# Mutating a minibinder against a Glaesserella parasuis toxin

The target was a toxin from Glaesserella parasuis, possibly just one domain of it.

Target sequence: IISLRSLNTGEPVSNRSYARNDPREVQWRLVDAIVKNRRFVQFKVVDKEERCLVGDGGTLPCGQTDTLFRLVPTDTGAFILTEPNTGKCLTSENYGSYGFQNCLRTSSAEPSNIPSKHLWIIAPPFGPSRLL

Starting binder: MRRRLREDEQEEFVSIYVEIYREAGGDAERVARAFLELALRNPRYARYAYEVALYLAAKFGERGVLREVRRAYRRFLRR

Modelled complex:
């Protein structure tokens, strides 16, 4: 069981099936999914039917391809999360919103210069969401 | 640093990441120690694993693990 957090804001991704005081509101099960010999991951809702996170918020049944994320490790401890079909980057915005956008690069092409809004931490859960 | 993991290495690292959480669950100390051990054992992933261990140990207040990670990572960076 993990939390998924924006490195930019520190805010965890919420599954809105649970109340804000419920620890499961910010918990996900990290599962791998191998499709055509390629490794993806899914973020499965804890203690619910087979529902998985989608990149524009909400959840869909885990059999849907929109629930697949490609994790690209970085040397910061964080990941870039890409949409498999488009290569777009999961991008955090203000107030905890997020979605897939074209991946930004700095003027230098070094991966360490990737904007923090494209960076996500997969970490152990850390208490109720309001304590983060 | 300028070296990126190849795509097969990225997928292998992700596989290890998933496995660590499956085995350690949500226990921050166990997860941070698992990444420290990966870093010491496997030079290919060492920088990536040290950064994960460092972040988690610091963020979750695991002082003993943090001290061990910092010491090992400093030695790694001097090579």
């Amino acid at each position: 069981i993990i939390s998924l957090r924006s490195l930019n804001t520190g805010e965890p991704v919420s599954n809105r099936s649970y109340a804000r005081n419920d620890p499961r509101e910010v918990q996900w099960r990290l599962v791998d999914a191998i499709v055509k010999n390629r490794r993806f991951v899914q973020f499965k809702v804890v203690d619910k039917e087979e529902r998985c996170l989608v990149g524009d918020g909400g959840t869909l049944p885990c059999g849907q391809t929109d629930t697949l994320f490609r994790l690209v490790p970085t040397d910061t401890g964080a990941f870039i999360l890409t949409e498999p079909n488009t290569g777009k980057c999961l991008t955090s915005e203000n107030y905890g919103s997020y979605g897939f956008q074209n991946c930004l690069r700095t003027s230098s092409a070094e991966p360490s210069n990737i904007p923090s809004k494209h960076l996500w931490i997969i970490a152990p859960p850390f208490g109720p969401s309001r304590l983060l | 640093m300028r070296r990126r993991l190849r795509e097969d290495e990225q997928e292998e690292f992700v596989s290890i990441y998933v496995e660590i959480y499956r085995e350690a669950g949500g226990d921050a100390e166990r997860v941070a120690r698992a990444f420290l051990e990966l870093a010491l054992r496997n030079p290919r992933y060492a920088r990536y694993a040290y950064e994960v261990a460092l972040y988690l140990a610091a963020k979750f207040g695991e002082r003993g693990v943090l001290r061990e990670v910092r010491r090992a990572y400093r030695r790694f960076l001097r090579r």

Nothing was measured in the lab: the structures and the effect of every mutation were computer predictions.

## Round 1: E11→D / F60→Y

In the binder's first helix, E11 made a salt bridge with target R38 and touched R39. F60, in the third helix, lay against target P124, P125 and F126.

Computed binding held about level, and the starting design remained the parent. The shorter D11 lost the bridge but kept R39, while Y60 hydrogen-bonded to the target's P124 backbone and reached G127, P128 and R130. Either both changes were mild or they offset each other.

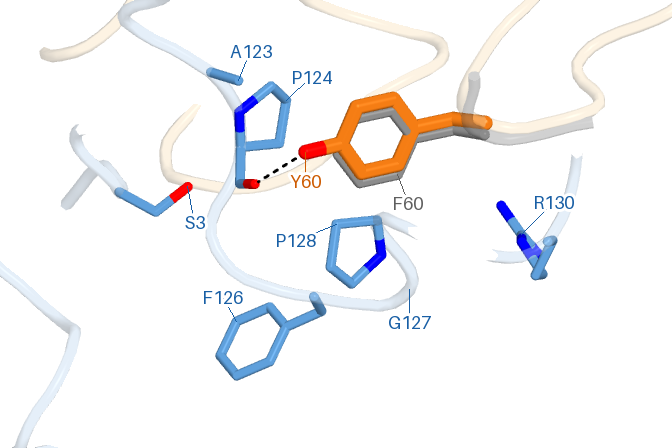
F60→Y near target P124, F126 and R130, with the old side chain gray, the new one orange and target residues blue. The close-ups each come from a single predicted structure, whose polar contacts are dashed; only those that persist from model to model count as bonds in the text.

## Round 2: L56→Y

Binder L56, in the third helix, rested on target A123 and P124.

Computed binding went up, and this became the parent. Y56 kept those partners and added target I122, although binder Y17 lost its hydrogen bond to that residue's backbone. The broad ring probably covered this nonpolar stretch better than leucine had.

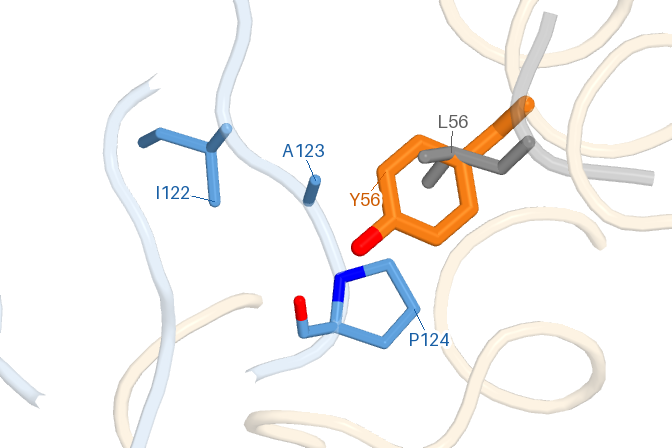
L56→Y beside target I122, A123 and P124.

## Round 3: F60→Y

With Y56 in place, binder F60 touched target A123, P124, F126 and L132.

Computed binding went down sharply, so F60 stayed. Y60 held only A123 and P124. The hydroxyl may have suited this greasy site poorly, but since round 1 had tolerated it, the cost seemed to depend on the surrounding binder residues.

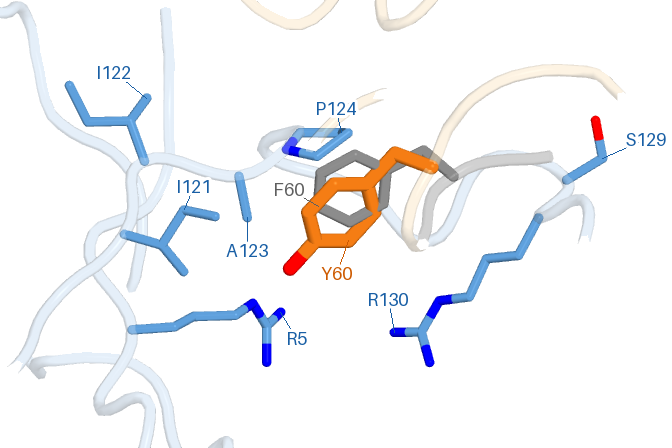
F60→Y near target I122, A123, P124 and R130.

## Round 4: E11→D

In this parent, binder E11 formed its salt bridge with target R39.

Computed binding scarcely moved, and the mutation was not kept. D11 stayed against R39 and paired its charge with target R70. With several arginines nearby, either acid could apparently find a partner.

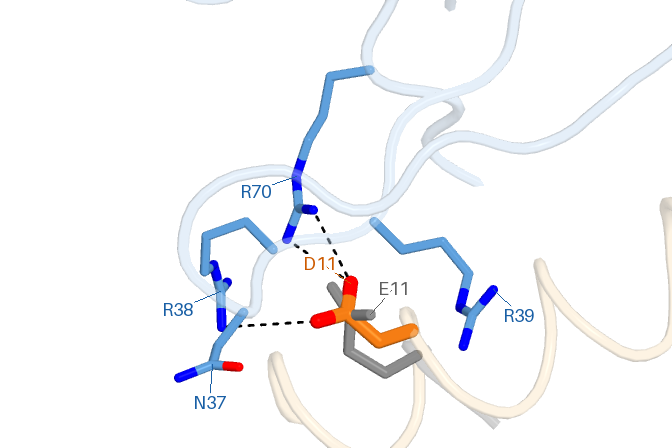
E11→D among target R38, R39 and R70.

## Round 5: Y48→Q

Binder Y48, in the third helix, lay across target P73, T74 and D75.

The mutation sent computed binding far down and was dropped. Q48 made no lasting contact with the target. A flexible, polar side chain was probably a poor replacement for a flat ring on this surface.

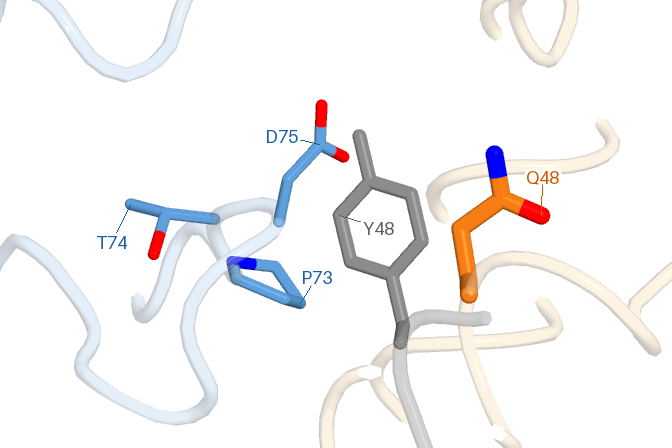
Y48→Q beside target P73, T74 and D75.

## Round 6: S15→P / G26→D

Binder S15, in the first helix, touched target R39. G26, in the following loop, shared a backbone hydrogen bond with target I1.

Computed binding went up, and both mutations passed into the new parent. P15 still touched R39, while D26 kept the I1 bond and added contact with target P125. Farther away, binder R2 settled against target T76 and I114. The gain might have come from these additions or from proline reshaping the helix, and neither mutation could be credited alone.

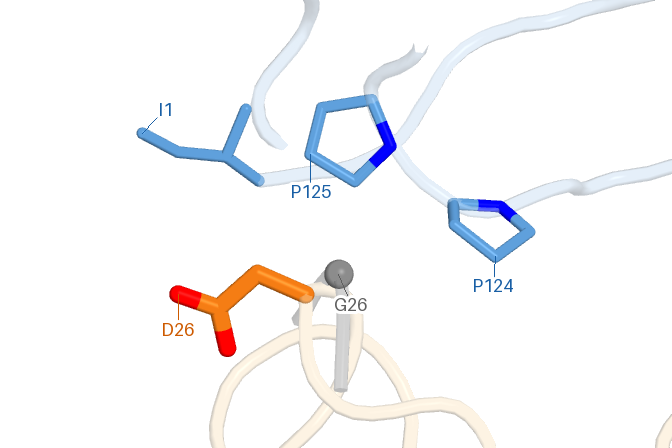
G26→D near target I1, P124 and P125.

## Round 7: Q10→K

Binder Q10, in the first helix, hydrogen-bonded to target R70 and leaned on V72.

Computed binding went down steeply, and the parent was retained. K10 found no stable partner, the binder shifted, and its R2 left target T76 and I114. Glutamine can accept a hydrogen bond from arginine, whereas lysine cannot and brings a like charge, which probably upset the fit.

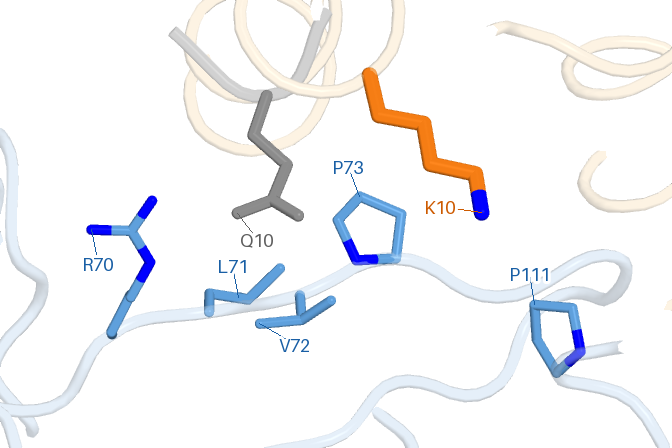
Q10→K near target R70, L71 and V72.

## Round 8: E11→D

By now, binder E11 had no persistent contact with the target.

Computed binding was again essentially unchanged, and E11 stayed. D11 gained a salt bridge with target R38 and a hydrogen bond to the R39 backbone. These pairings seemed to be worth little, perhaps because exposed charges interact nearly as well with water.

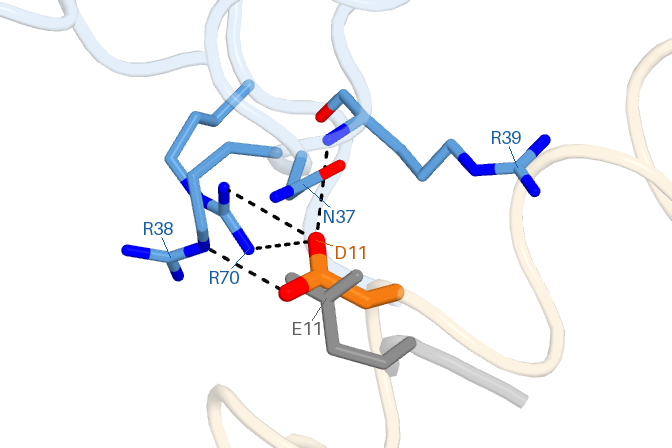
E11→D near target N37, R38 and R39.

## Round 9: D26→G / F60→Y

Binder D26 contacted target I1 and P125, while F60 sat against target A123, P124, F126 and L132.

Computed binding went down heavily, and the pair was discarded. G26 only grazed the target, and Y60 exchanged F126 and L132 for L131. Binder Y21 also lost target I2 and F79. The tyrosine at 60 was a likely contributor, given round 3, but the glycine's share could not be separated.

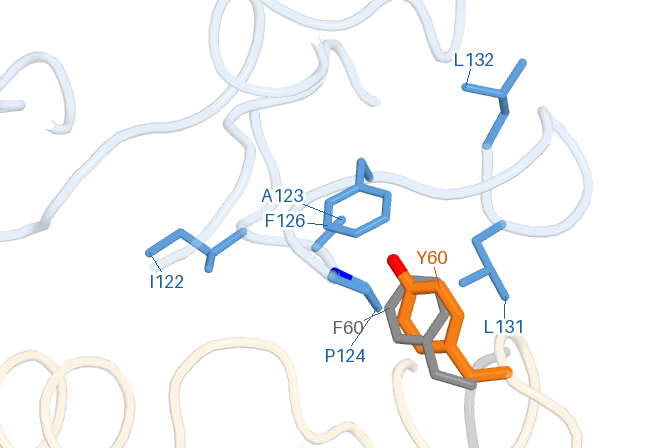
F60→Y near target P124, F126, L131 and L132.

## Round 10: R2→W / E7→K

R2, in the binder's N-terminal loop, lay along target T76, I114 and L119 and hydrogen-bonded to the I114 backbone. E7, in the first helix, made a salt bridge with target R70.

A large drop in computed binding ruled the pair out. W2 merely brushed target P111, K7 had no regular partner, and binder R3 and R4 lost contacts too. The rigid tryptophan may have dislodged the loop, the lysine may have been repelled by R70, or both.

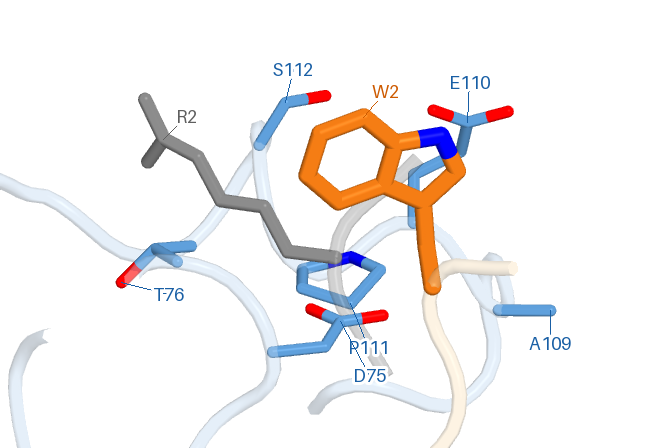
R2→W near target T76, E110 and P111, with the old binder superimposed on the new pose.

## Round 11: Y21→W / D26→G

Binder Y21, in the first helix, nestled among target I2, L30, F79 and I122. D26 held target I1 and P125.

Computed binding went far down, and neither mutation was kept. The binder could no longer be placed reliably, so there were no new contacts to interpret. Tryptophan may have been too large for that hydrophobic site, though losing D26 could also have mattered.

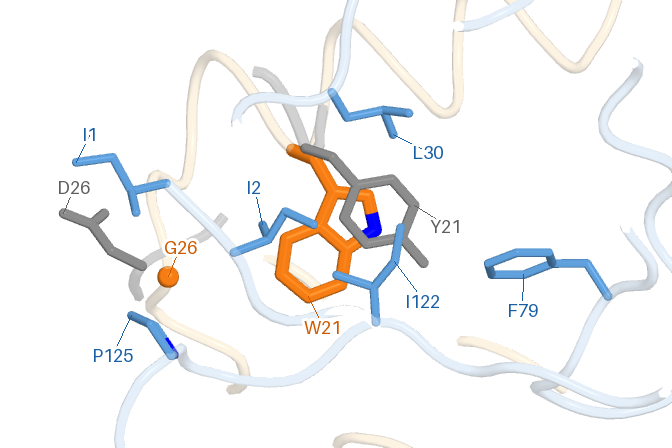
Y21→W / D26→G near target I1, I2, L30, F79, I122 and P125.

## Round 12: E62→L

Binder E62 sat in a loop after the third helix, without sustained target contact.

Computed binding went down, leaving the parent in place. L62 did not engage the target either. Elsewhere, binder Q10 lost its bond to target R70 and binder Y56 lost target I122, but the contacts did not explain how this mutation would cause that.

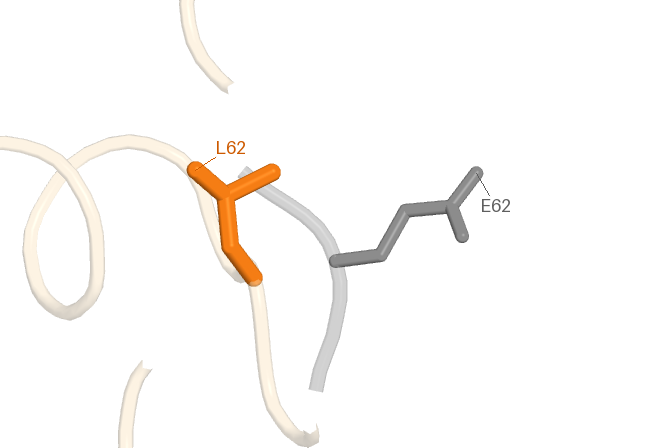
E62→L, with no target residue near enough to be drawn.

## Round 13: R3→L

Binder R3, in the N-terminal loop, touched target D75 and hydrogen-bonded to it through its own backbone.

Here computed binding went down, and R3 was retained. L3 preserved those contacts, although the bridge from binder E7 to target R70 disappeared. The cause was unclear, but a positive charge near the acidic D75 may have been useful.

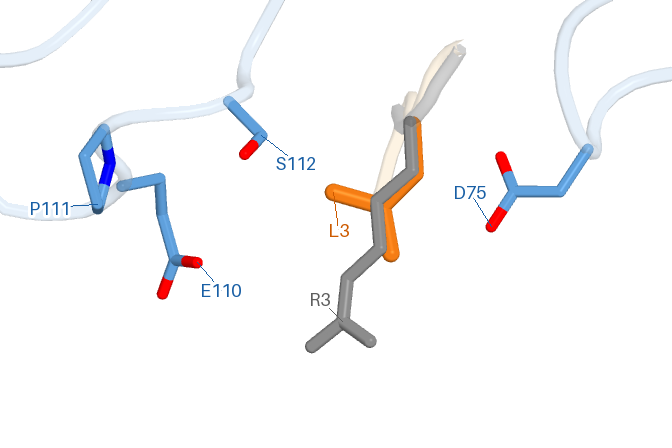
R3→L near target D75, E110 and P111.

## Round 14: Y17→N

Binder Y17, in the first helix, covered target P73 and F79.

Computed binding went down a long way, and the mutation was rejected. N17 hardly reached F79, and binder Q10 lost target R70 and V72. Asparagine was probably too short and polar to cover the proline and phenylalanine rings.

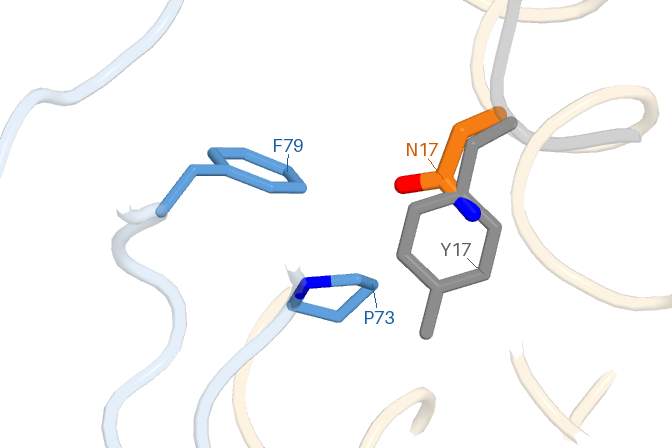
Y17→N beside target P73 and F79.

## Round 15: E51→R

Binder E51, in the third helix, rested against target D75 and T76.

The charge reversal brought computed binding down and was not carried forward. R51 kept both partners and hydrogen-bonded to the D75 backbone, but made no salt bridge. Binder Q10's bond to target R70 was lost, though the local contacts offered no clear explanation.

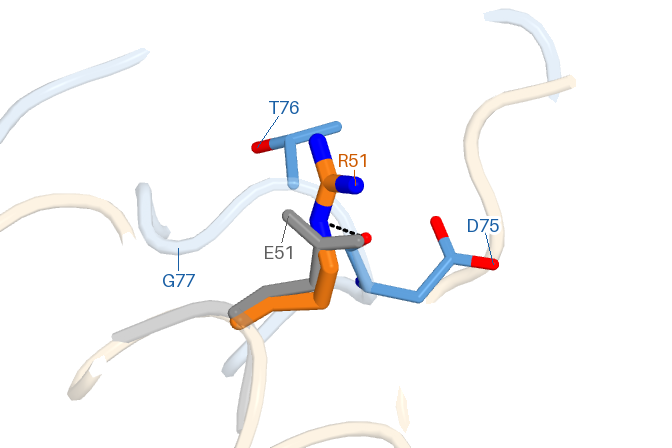
E51→R beside target D75, T76 and G77.

## Round 16: V18→Y

Binder V18, in the first helix, fitted against target L30, V31 and D32.

Computed binding went down severely, so V18 stayed. The prediction no longer settled on a trustworthy placement for the binder. Most likely the helix lay too close to the target here to accommodate a tyrosine.

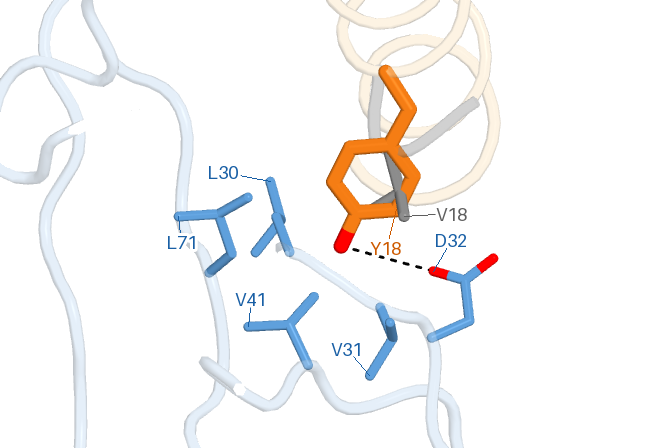
V18→Y near target L30, V31 and D32.

## Round 17: Y21→M / A28→E

Binder Y21 occupied the site formed by target I2, L30, F79 and I122. A28, in the second helix, was only in glancing contact with target P124.

Computed binding went down markedly, and the parent stood. M21 retained only I122, while E28 touched P124 and formed a salt bridge with target R130. Losing the ring's hydrophobic contacts was the likelier cause, although neither mutation was tested alone.

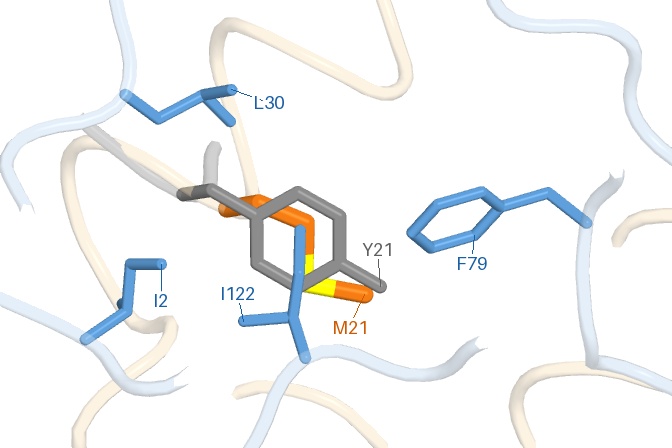
Y21→M among target I2, L30, F79 and I122.

## Round 18: Y21→F / Y48→F

Both binder tyrosines were at the interface, Y21 against target I2, L30, F79 and I122, and Y48 against target T74 and D75.

Computed binding stayed much the same, and the tyrosines were kept. F21 preserved all of its predecessor's contacts, as did F48, which added target P73. At both positions the ring appeared to matter more than the hydroxyl.

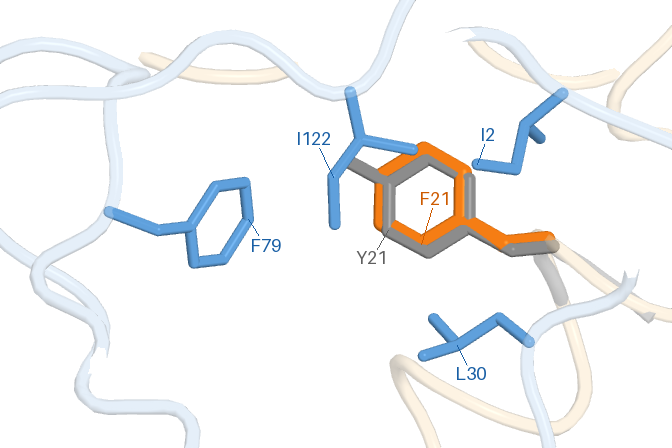
Y21→F among target I2, L30, F79 and I122.

## Round 19: R4→H

Binder R4, in the N-terminal loop, lay over target V72 and I80.

There was no appreciable change in computed binding, and the parent was left as it was. H4 kept both contacts and added target T74, suggesting that this position needed to cover the surface more than to carry a charge.

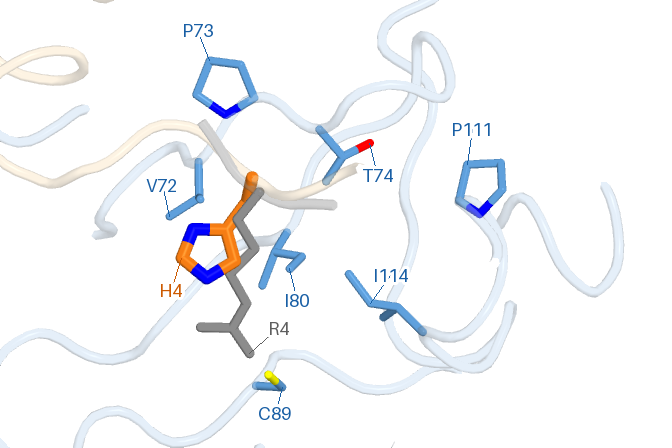
R4→H near target V72, T74 and I80.

## The final design

The best design was the parent from round 6, carrying S15→P / G26→D / L56→Y. Its computed binding was far above that of the starting binder, and its interface was predicted with confidence.

Final binder: MRRRLREDEQEEFVPIYVEIYREAGDDAERVARAFLELALRNPRYARYAYEVALYYAAKFGERGVLREVRRAYRRFLRR

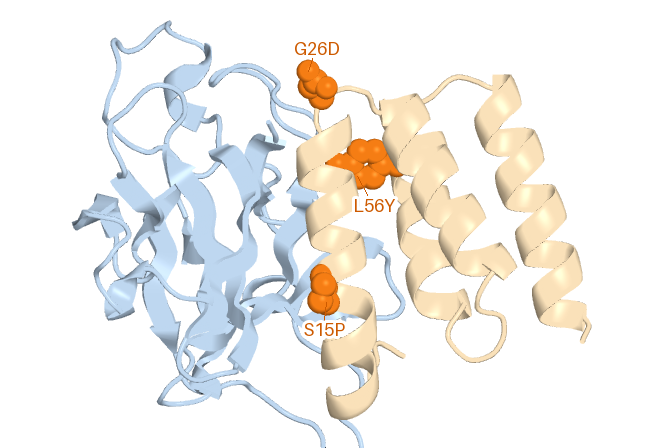
The final complex, with the target pale blue, the binder pale orange and the side chains that differ from the start as orange spheres.

## What this target wants from a binder

The predictions favored aromatic rings over the target's nonpolar surfaces: binder Y17 on P73 and F79, Y21 among I2, L30, F79 and I122, and Y48 on T74 and D75. Phenylalanine served about as well at 21 and 48. Along the target's C-terminal stretch, they favored binder Y56, which in the final model also hydrogen-bonded to the I122 and A123 backbone, alongside phenylalanine at 60.

Binder position 18 appeared to need a compact side chain like valine, and position 10 a hydrogen-bond acceptor like glutamine facing target R70. P15 and D26 were favored as a pair. The predictions also supported keeping binder R2, R3, E7, E51 and E62, though on less direct evidence or for less clear reasons. Position 11 accepted either acid, and position 4 arginine or histidine.

They argued against polar, nonaromatic replacements at binder 17 and 48, bulk at 18, tyrosine at 60 alongside Y56, and lysine facing target R70. Tryptophan or methionine at 21 also looked risky, though each was tried only with another mutation. An extra salt bridge was no reliable route to stronger predicted binding.